# Designing a minibinder against a molluscan DPF motif protein

The target is cysteine-rich DPF motif domain-containing protein 1-like isoform X1, from Mollusca.

Target sequence: MEENKRFLCHACKFSSTYQYFGTKPNFAKNIILMEDSYLCKDPFSAEGGFITLGSHCSMCQLSVCCSTECSLFYTKRFCIDCCKSKIEQFPQEIQQEILRKT

Starting binder: PSEEEVKRIADRVASRYAEDLAGFLTKDQLYDLVLRLGRVLKKNYDLTNQEMYDLLVQVMERAKRELKGVKGMTVPQTINFIKIIYLKVMAEQ

Here is the predicted structure of the unmutated complex.
């Protein structure tokens, strides 16, 4: 069961099991995520929280983790490759952030 | 800085951002946050002091590299990001 729910970051190949994908996790009724996200159990929390592993790139739809080497969040999540290929679509200060990633 | 001094700073940083939900992290504040998260992990996984130290070094190096020049990351996003780095480092052993 758990083995069939694996998240894979297509940028860095990090992989982890996840317990939920979506915006409205039942276990955290006061939270609505800004986008469909992969959540895993949080080993850093005594209260049974979750970690956001990543989501889908809004341009290419590949799953990518939250590492800044792999994706950037600006209103939505974009993988770094798509950020670079469409860099003119981002505000100037975000463009500077994108250019630093290489 | 002593272990107790670092703990005091990390507690101040976490408390401030929990109340404000907005803010800016310096490199020192980032180190304190990484250390605080590491202590929780040490207890939850029953890590030795050496295992904890090896993780902290790797996580701090990676976090500093990835966060260089990053803007607009909120405290919750930063906490989540550091947890992801911990998971990656642990998976790599």
């Amino acid at each position: 069961m758990e083995e069939n729910k694996r998240f894979l970051c297509h940028a860095c190949k990090f992989s982890s099991t996840y317990q939920y994908f979506g915006t409205k996790p039942n276990f955290a009724k006061n939270i609505i995520l800004m986008e469909d996200s992969y959540l895993c159990k949080d080993p850093f929390s005594a209260e049974g929280g979750f970690i956001t592993l990543g989501s889908h790139c809004s341009m290419c739809q590949l799953s990518v983790c939250c590492s800044t080497e792999c994706s950037l969040f600006y209103t939505k999540r974009f993988c770094i490759d798509c950020c670079k290929s469409k860099i003119e679509q981002f505000p100037q200060e975000i463009q500077q952030e994108i250019l630093r990633k290489t | 800085p002593s272990e107790e001094e670092v703990k005091r700073i990390a507690d101040r940083v976490a408390s401030r951002y929990a109340e404000d939900l907005a803010g800016f992290l310096t490199k020192d504040q980032l180190y304190d946050l990484v250390l605080r998260l590491g202590r929780v992990l040490k207890k939850n996984y029953d890590l030795t002091n050496q295992e904890m130290y090896d993780l902290l070094v790797q996580v701090m190096e990676r976090a500093k590299r990835e966060l260089k020049g990053v803007k607009g990351m909120t405290v919750p996003q930063t906490i989540n990001f550091i947890k992801i780095i911990y998971l990656k480092v642990m998976a790599e052993q």

All structures and binding outcomes here are computed predictions, not experimental measurements.

## 1. E66R/L67P

With E66R/L67P in place, predicted binding is weaker than for the starting design. In binder helix 3, E66 hydrogen-bonds to target T68, whereas arginine finds no stable partner, and neighbouring contacts disappear too. Position 67 only grazes the target either way, but proline may distort the helix, so either replacement could be responsible.

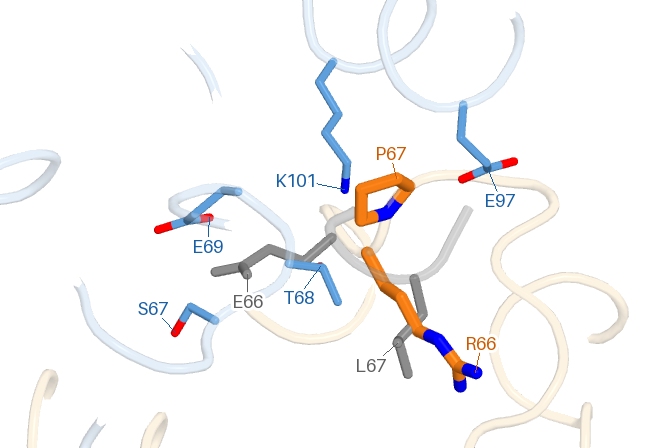
E66R/L67P, with old side chains gray, new ones orange, and target residues including S67, T68 and E69 blue. Only one of the repeated predictions is pictured each time, with dashes for its possible hydrogen bonds; the text follows the consensus of the predictions, so the two can differ.

## 2. V70E

V70E leaves predicted affinity essentially as is. This binder loop position still rests against target T68. The glutamate gains a salt bridge to target K101 but sits near target E97, so attraction and repulsion may cancel. Valine stays.

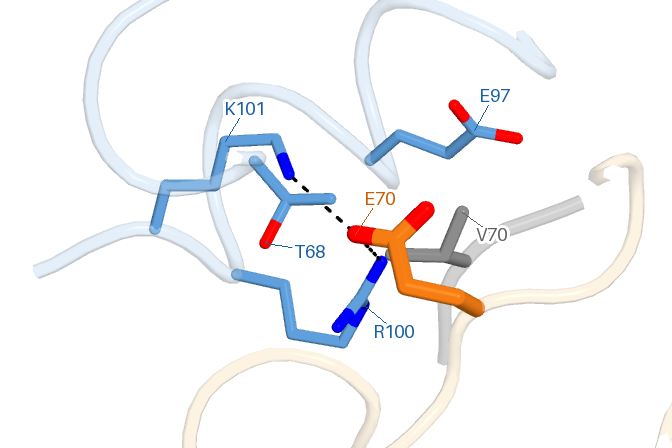
V70E beside target T68, E97, R100 and K101.

## 3. K71Q

The K71Q variant's predicted affinity is maintained. In the same loop, K71 hydrogen-bonds through its backbone to target E97, which the glutamine merely brushes. That bond appears to contribute little, and the replacement is not carried forward.

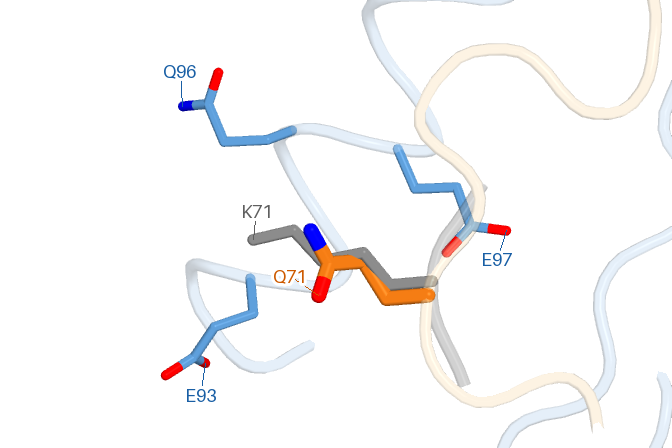
K71Q near target E93, Q96 and E97.

## 4. E66N

The prediction places E66N level with the best design so far, still the starting one. Asparagine retains the bond from its own backbone to target T68 and still lies against target E69. The glutamate's side-chain hydrogen bonds go, as does the salt bridge from binder R65 to target E69. Removing a negative charge beside that target glutamate may compensate. The replacement is not kept.

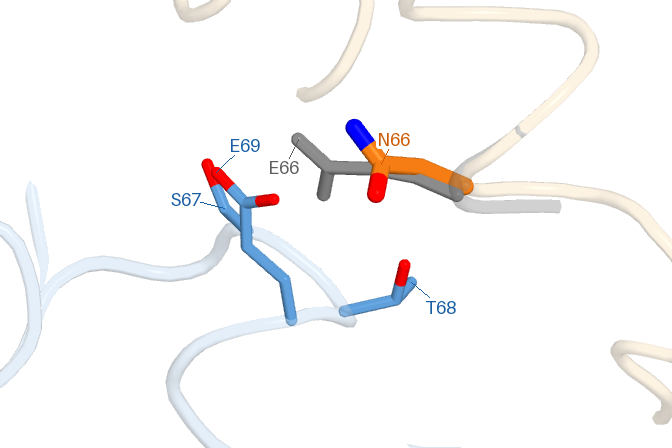
E66N beside target S67, T68 and E69.

## 5. K83S

Once K83S is made, the modelled interaction is undermined. In binder helix 4, K83 lies along target D42, F44 and I51 and forms a salt bridge with the aspartate. Serine still touches the hydrophobic pair but loses the bridge, a likely cause. Binder L41, N44 and Y45 also let go of target P43 and F44, while binder R36 meets that phenylalanine.

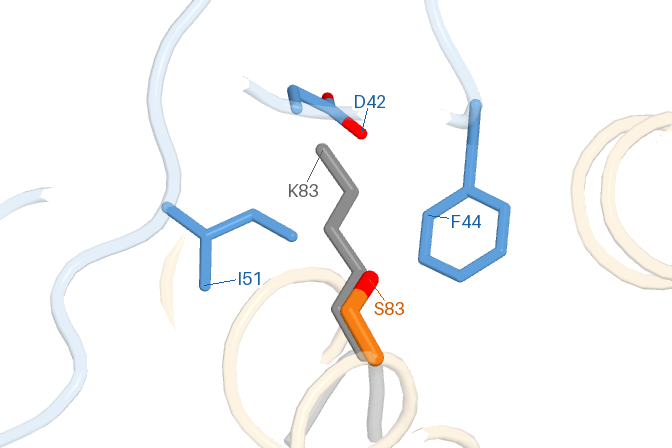
K83S with target D42, F44 and I51.

## 6. K83A

With K83A in place, computed binding is weaker than for the best design so far. Alanine likewise keeps target F44 and I51 and loses D42. Binder L41, N44 and Y45 disengage again, although binder N80 picks up target I51. Small polar and nonpolar side chains fare alike, suggesting that lysine's reach and charge matter.

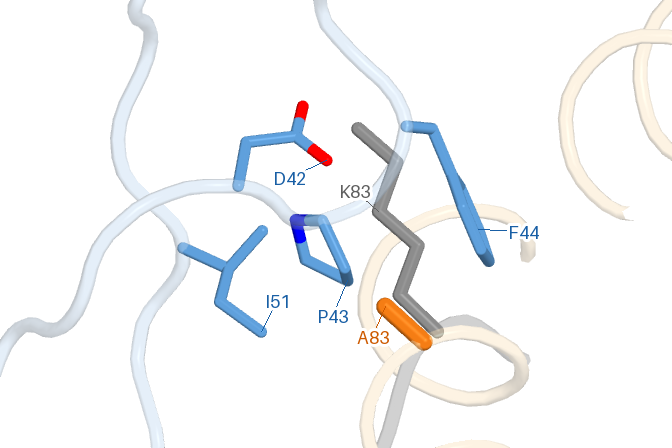
K83A with target D42, P43, F44 and I51.

## 7. N80Q

N80Q weakens predicted affinity. In binder helix 4, both amides hydrogen-bond to the backbone of target T52, but the longer glutamine leans on target I51 instead of T52, and binder V70 leaves target T68. The extra methylene probably preserves the bond at the cost of a poorer fit.

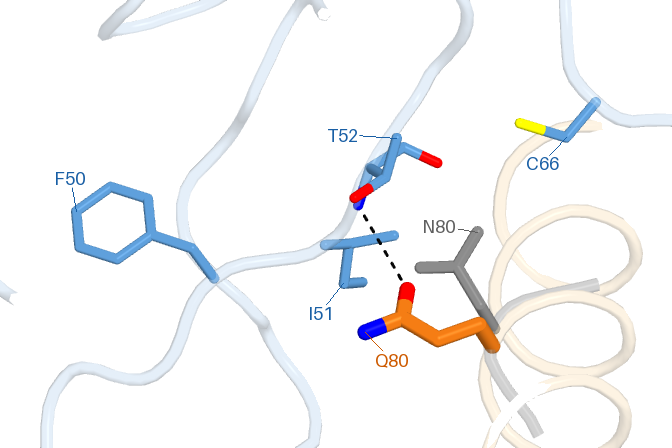
N80Q among target F50, I51, T52 and C66.

## 8. K88A

The K88A variant's predicted affinity falls sharply. Further along binder helix 4, K88 lies against target F14 and hydrogen-bonds to target S67, a pairing suited to lysine's aliphatic stem and terminal amine. Alanine plausibly lacks the reach for either role, but the complex is too uncertain to read new contacts from.

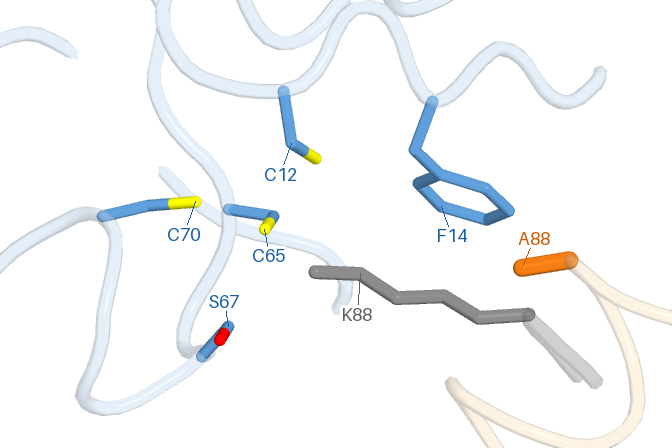
K88A with target C12, F14, C65, S67 and C70.

## 9. R65E/K83F

The prediction puts R65E/K83F below the best design so far. Reversing the charge at binder position 65, in helix 3, removes its salt bridge to target E69. Phenylalanine at 83 touches target F44 and I51 but cannot pair with D42.

Binder R36 takes up that aspartate and binder E66 bonds to target S67, while binder L41, N44 and Y45 detach. Losing the lysine could explain the result, given the serine and alanine variants, but R65E may contribute.

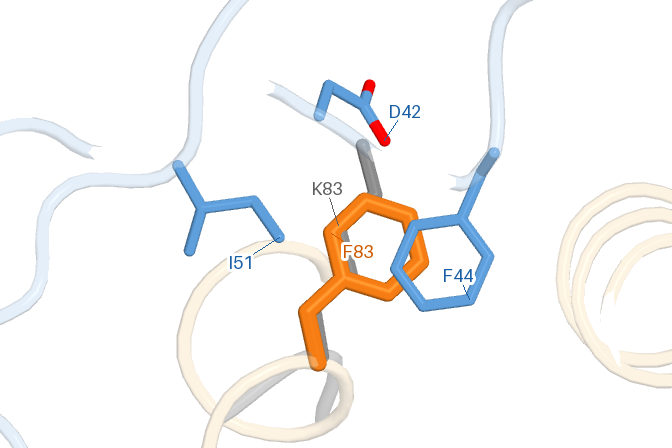
K83F beside target D42, F44 and I51.

## 10. E66Y/G69Y

Once E66Y/G69Y is made, the predicted interaction weakens. Binder Y66 hydrogen-bonds to target E69 but gives up target T68. In the binder loop, the backbone bond from G69 to target R100 gives way to tyrosine resting against that arginine. Binder L41, N44 and Y45 also lose contact. The rings may be too bulky for close backbone bonding, though their effects cannot be separated.

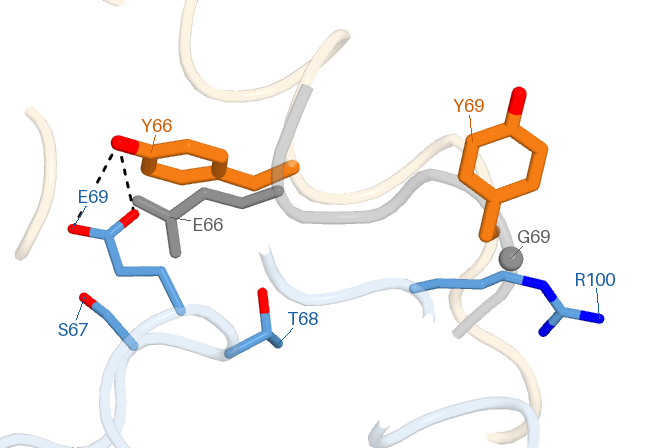
E66Y/G69Y with target S67, T68, E69 and R100.

## 11. K71E

With K71E in place, predicted binding is about the same as for the best design so far, which stays unchanged. The backbone bond to target E97 again fades to a glancing contact. Tolerance of even a reversed charge suggests that this binder position is peripheral.

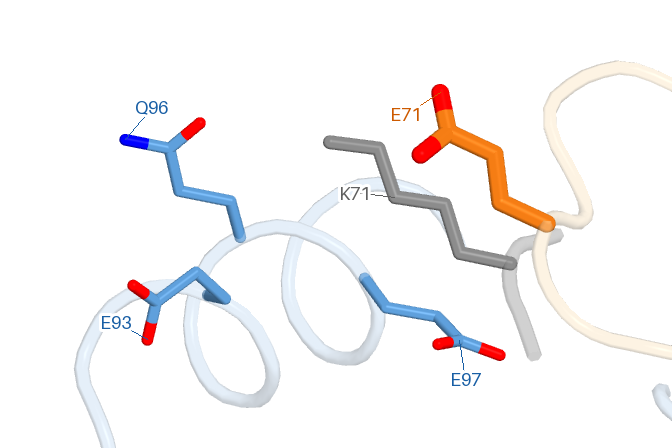
K71E near target E93, Q96 and E97.

## 12. L37Y

L37Y leaves computed affinity about where it was and is not kept. In binder helix 2, tyrosine meets target F44 as leucine does. Binder L41, N44 and Y45 lose their hold on target P43 and F44, so either those contacts are dispensable or the new ring makes up for them.

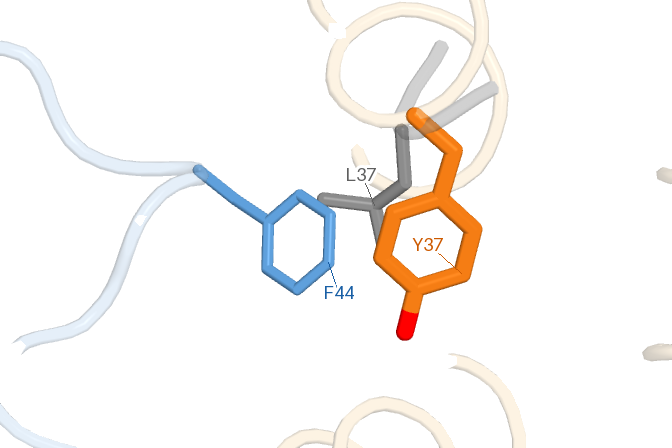
L37Y against target F44, with the old binder superposed on the new pose.

## 13. K88N

The K88N variant's predicted affinity drops steeply. As with alanine, no reliable arrangement of the complex emerges. Asparagine can donate hydrogen bonds, but it is probably too short to lie along target F14 and reach target S67 as lysine does.

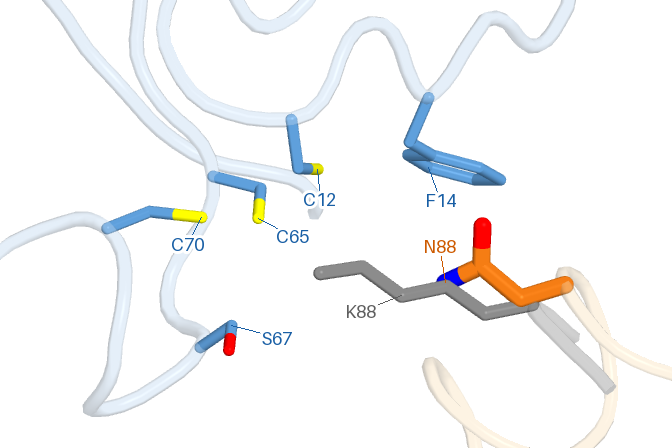
K88N with target C12, F14, C65, S67 and C70.

## 14. L37F/G69N

The prediction ranks L37F/G69N above the best design so far, and both replacements are carried forward. Binder F37 keeps the contact with target F44, now ring to ring, while binder N69 rests against target R100 in place of glycine's backbone bond.

Binder R36 gains contact with target F44 and a hydrogen bond to its backbone, as binder L41, N44 and Y45 release. A better fit around that target phenylalanine is a plausible explanation, but neither replacement can be credited alone.

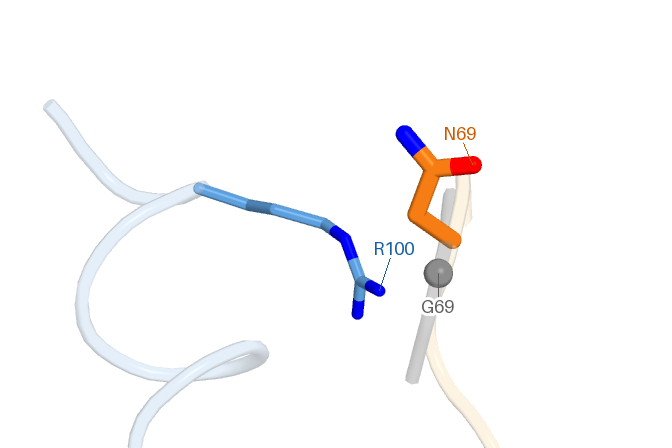
G69N beside target R100.

## 15. F81Q

Once F81Q is added, the modelled interaction is strengthened, making this the best design so far. In binder helix 4, F81 sets a nonpolar ring against polar target S67 and T68. Glutamine instead hydrogen-bonds to the backbone of target C66 and T68. Satisfying those backbone groups apparently outweighs the lost contact between binder I84 and target I51.

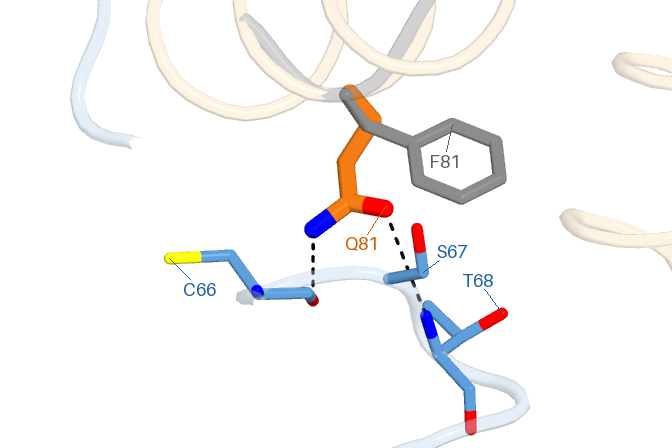
F81Q with target C66, S67 and T68.

## 16. L87V/K88M

With L87V/K88M in place, predicted binding is far weaker than for the best design so far. In binder helix 4, valine still touches target F14. Methionine lies against target F14, C65 and S67 but lacks lysine's charge and its hydrogen bond to the serine.

Binder E66 gains bonds to target S67 and T68, while binder V70 loses the threonine. The missing amine is the natural suspect, although L87V is not tested alone.

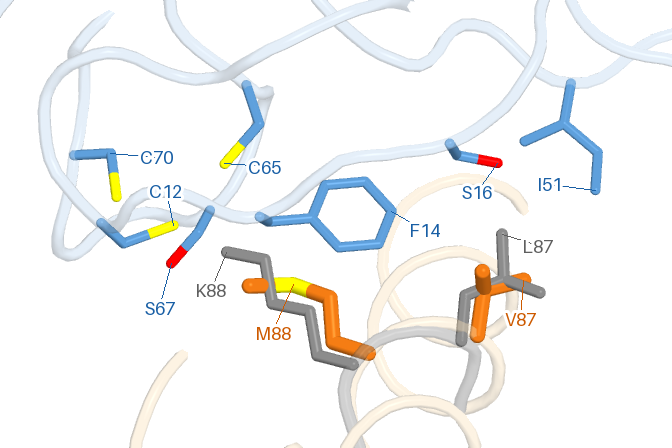
L87V/K88M among target residues including F14, I51, C65 and S67.

## 17. K88Y

K88Y greatly weakens predicted affinity. Tyrosine settles against target C12 and F14 without bonding to target S67. Binder E66 bonds to that serine and binder I84 reaches target C66, yet neither rescues the variant. Covering the target phenylalanine seems insufficient without lysine's amine.

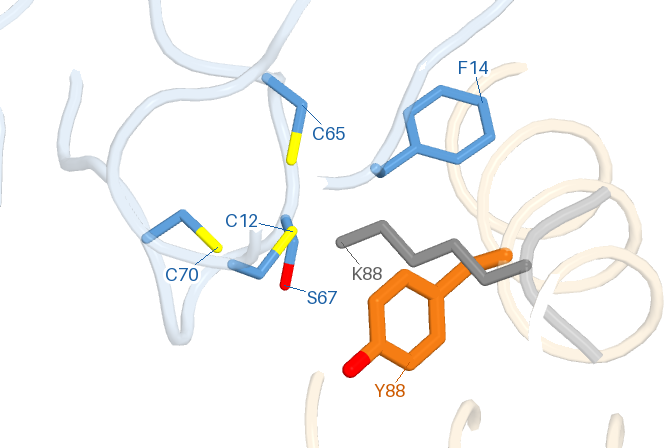
K88Y with target C12, F14, C65, S67 and C70.

## 18. N69G/I84L

The N69G/I84L variant's predicted affinity is maintained, and the pair is not adopted. Restoring glycine recovers the backbone bond to target R100. In binder helix 4, leucine at 84 trades target L53 for F14, C65, C66 and S67, and binder E66 bonds to that serine. The replacements may each be neutral or may offset one another; the contacts do not say which.

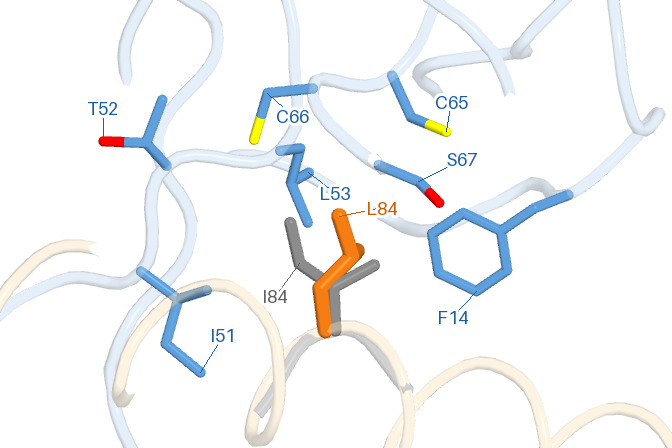
I84L among target residues including F14, L53, C65, C66 and S67.

## The final design and what the target wants

The overall best design is variant 15, which carries L37F/G69N/F81Q. It is predicted to bind far better than the start, with a confidently modelled interface.

Final binder: PSEEEVKRIADRVASRYAEDLAGFLTKDQLYDLVLRFGRVLKKNYDLTNQEMYDLLVQVMERAKRELKNVKGMTVPQTINQIKIIYLKVMAEQ

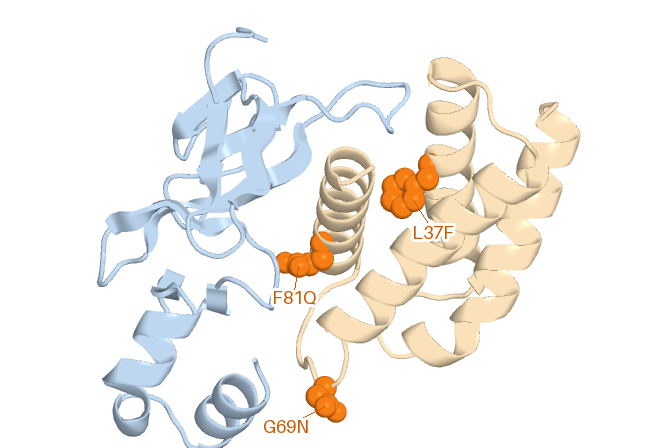
The final complex, with the target pale blue, the binder pale orange and the L37F/G69N/F81Q side chains as orange spheres.

The predictions favor an interface anchored on binder helix 4. Above all, they favor lysine at 88, spanning target F14 and S67, followed by lysine at 83, lying across target F44 and I51 and pairing with D42. The target's backbone is best met by amides: asparagine rather than glutamine at binder 80, and glutamine rather than phenylalanine at 81. Binder I84, Y86 and L87 supply hydrophobic contact with target L53, F44 and F14, respectively.

In binder helix 2, the favored design gathers R36, F37 and V40 around target F44, though the gain with F37 is seen only together with binder N69. Glutamate and asparagine both serve at binder 66, where each preserves the backbone bond to target T68. Binder loop positions 70 and 71 tolerate the charge changes tried, without benefit.

The predictions argue against replacing either anchoring lysine, even with a large hydrophobic residue that keeps the nonpolar contacts. Less certainly, since the evidence comes from paired replacements, they also disfavor bulky residues at binder 66 and 69 and proline at 67.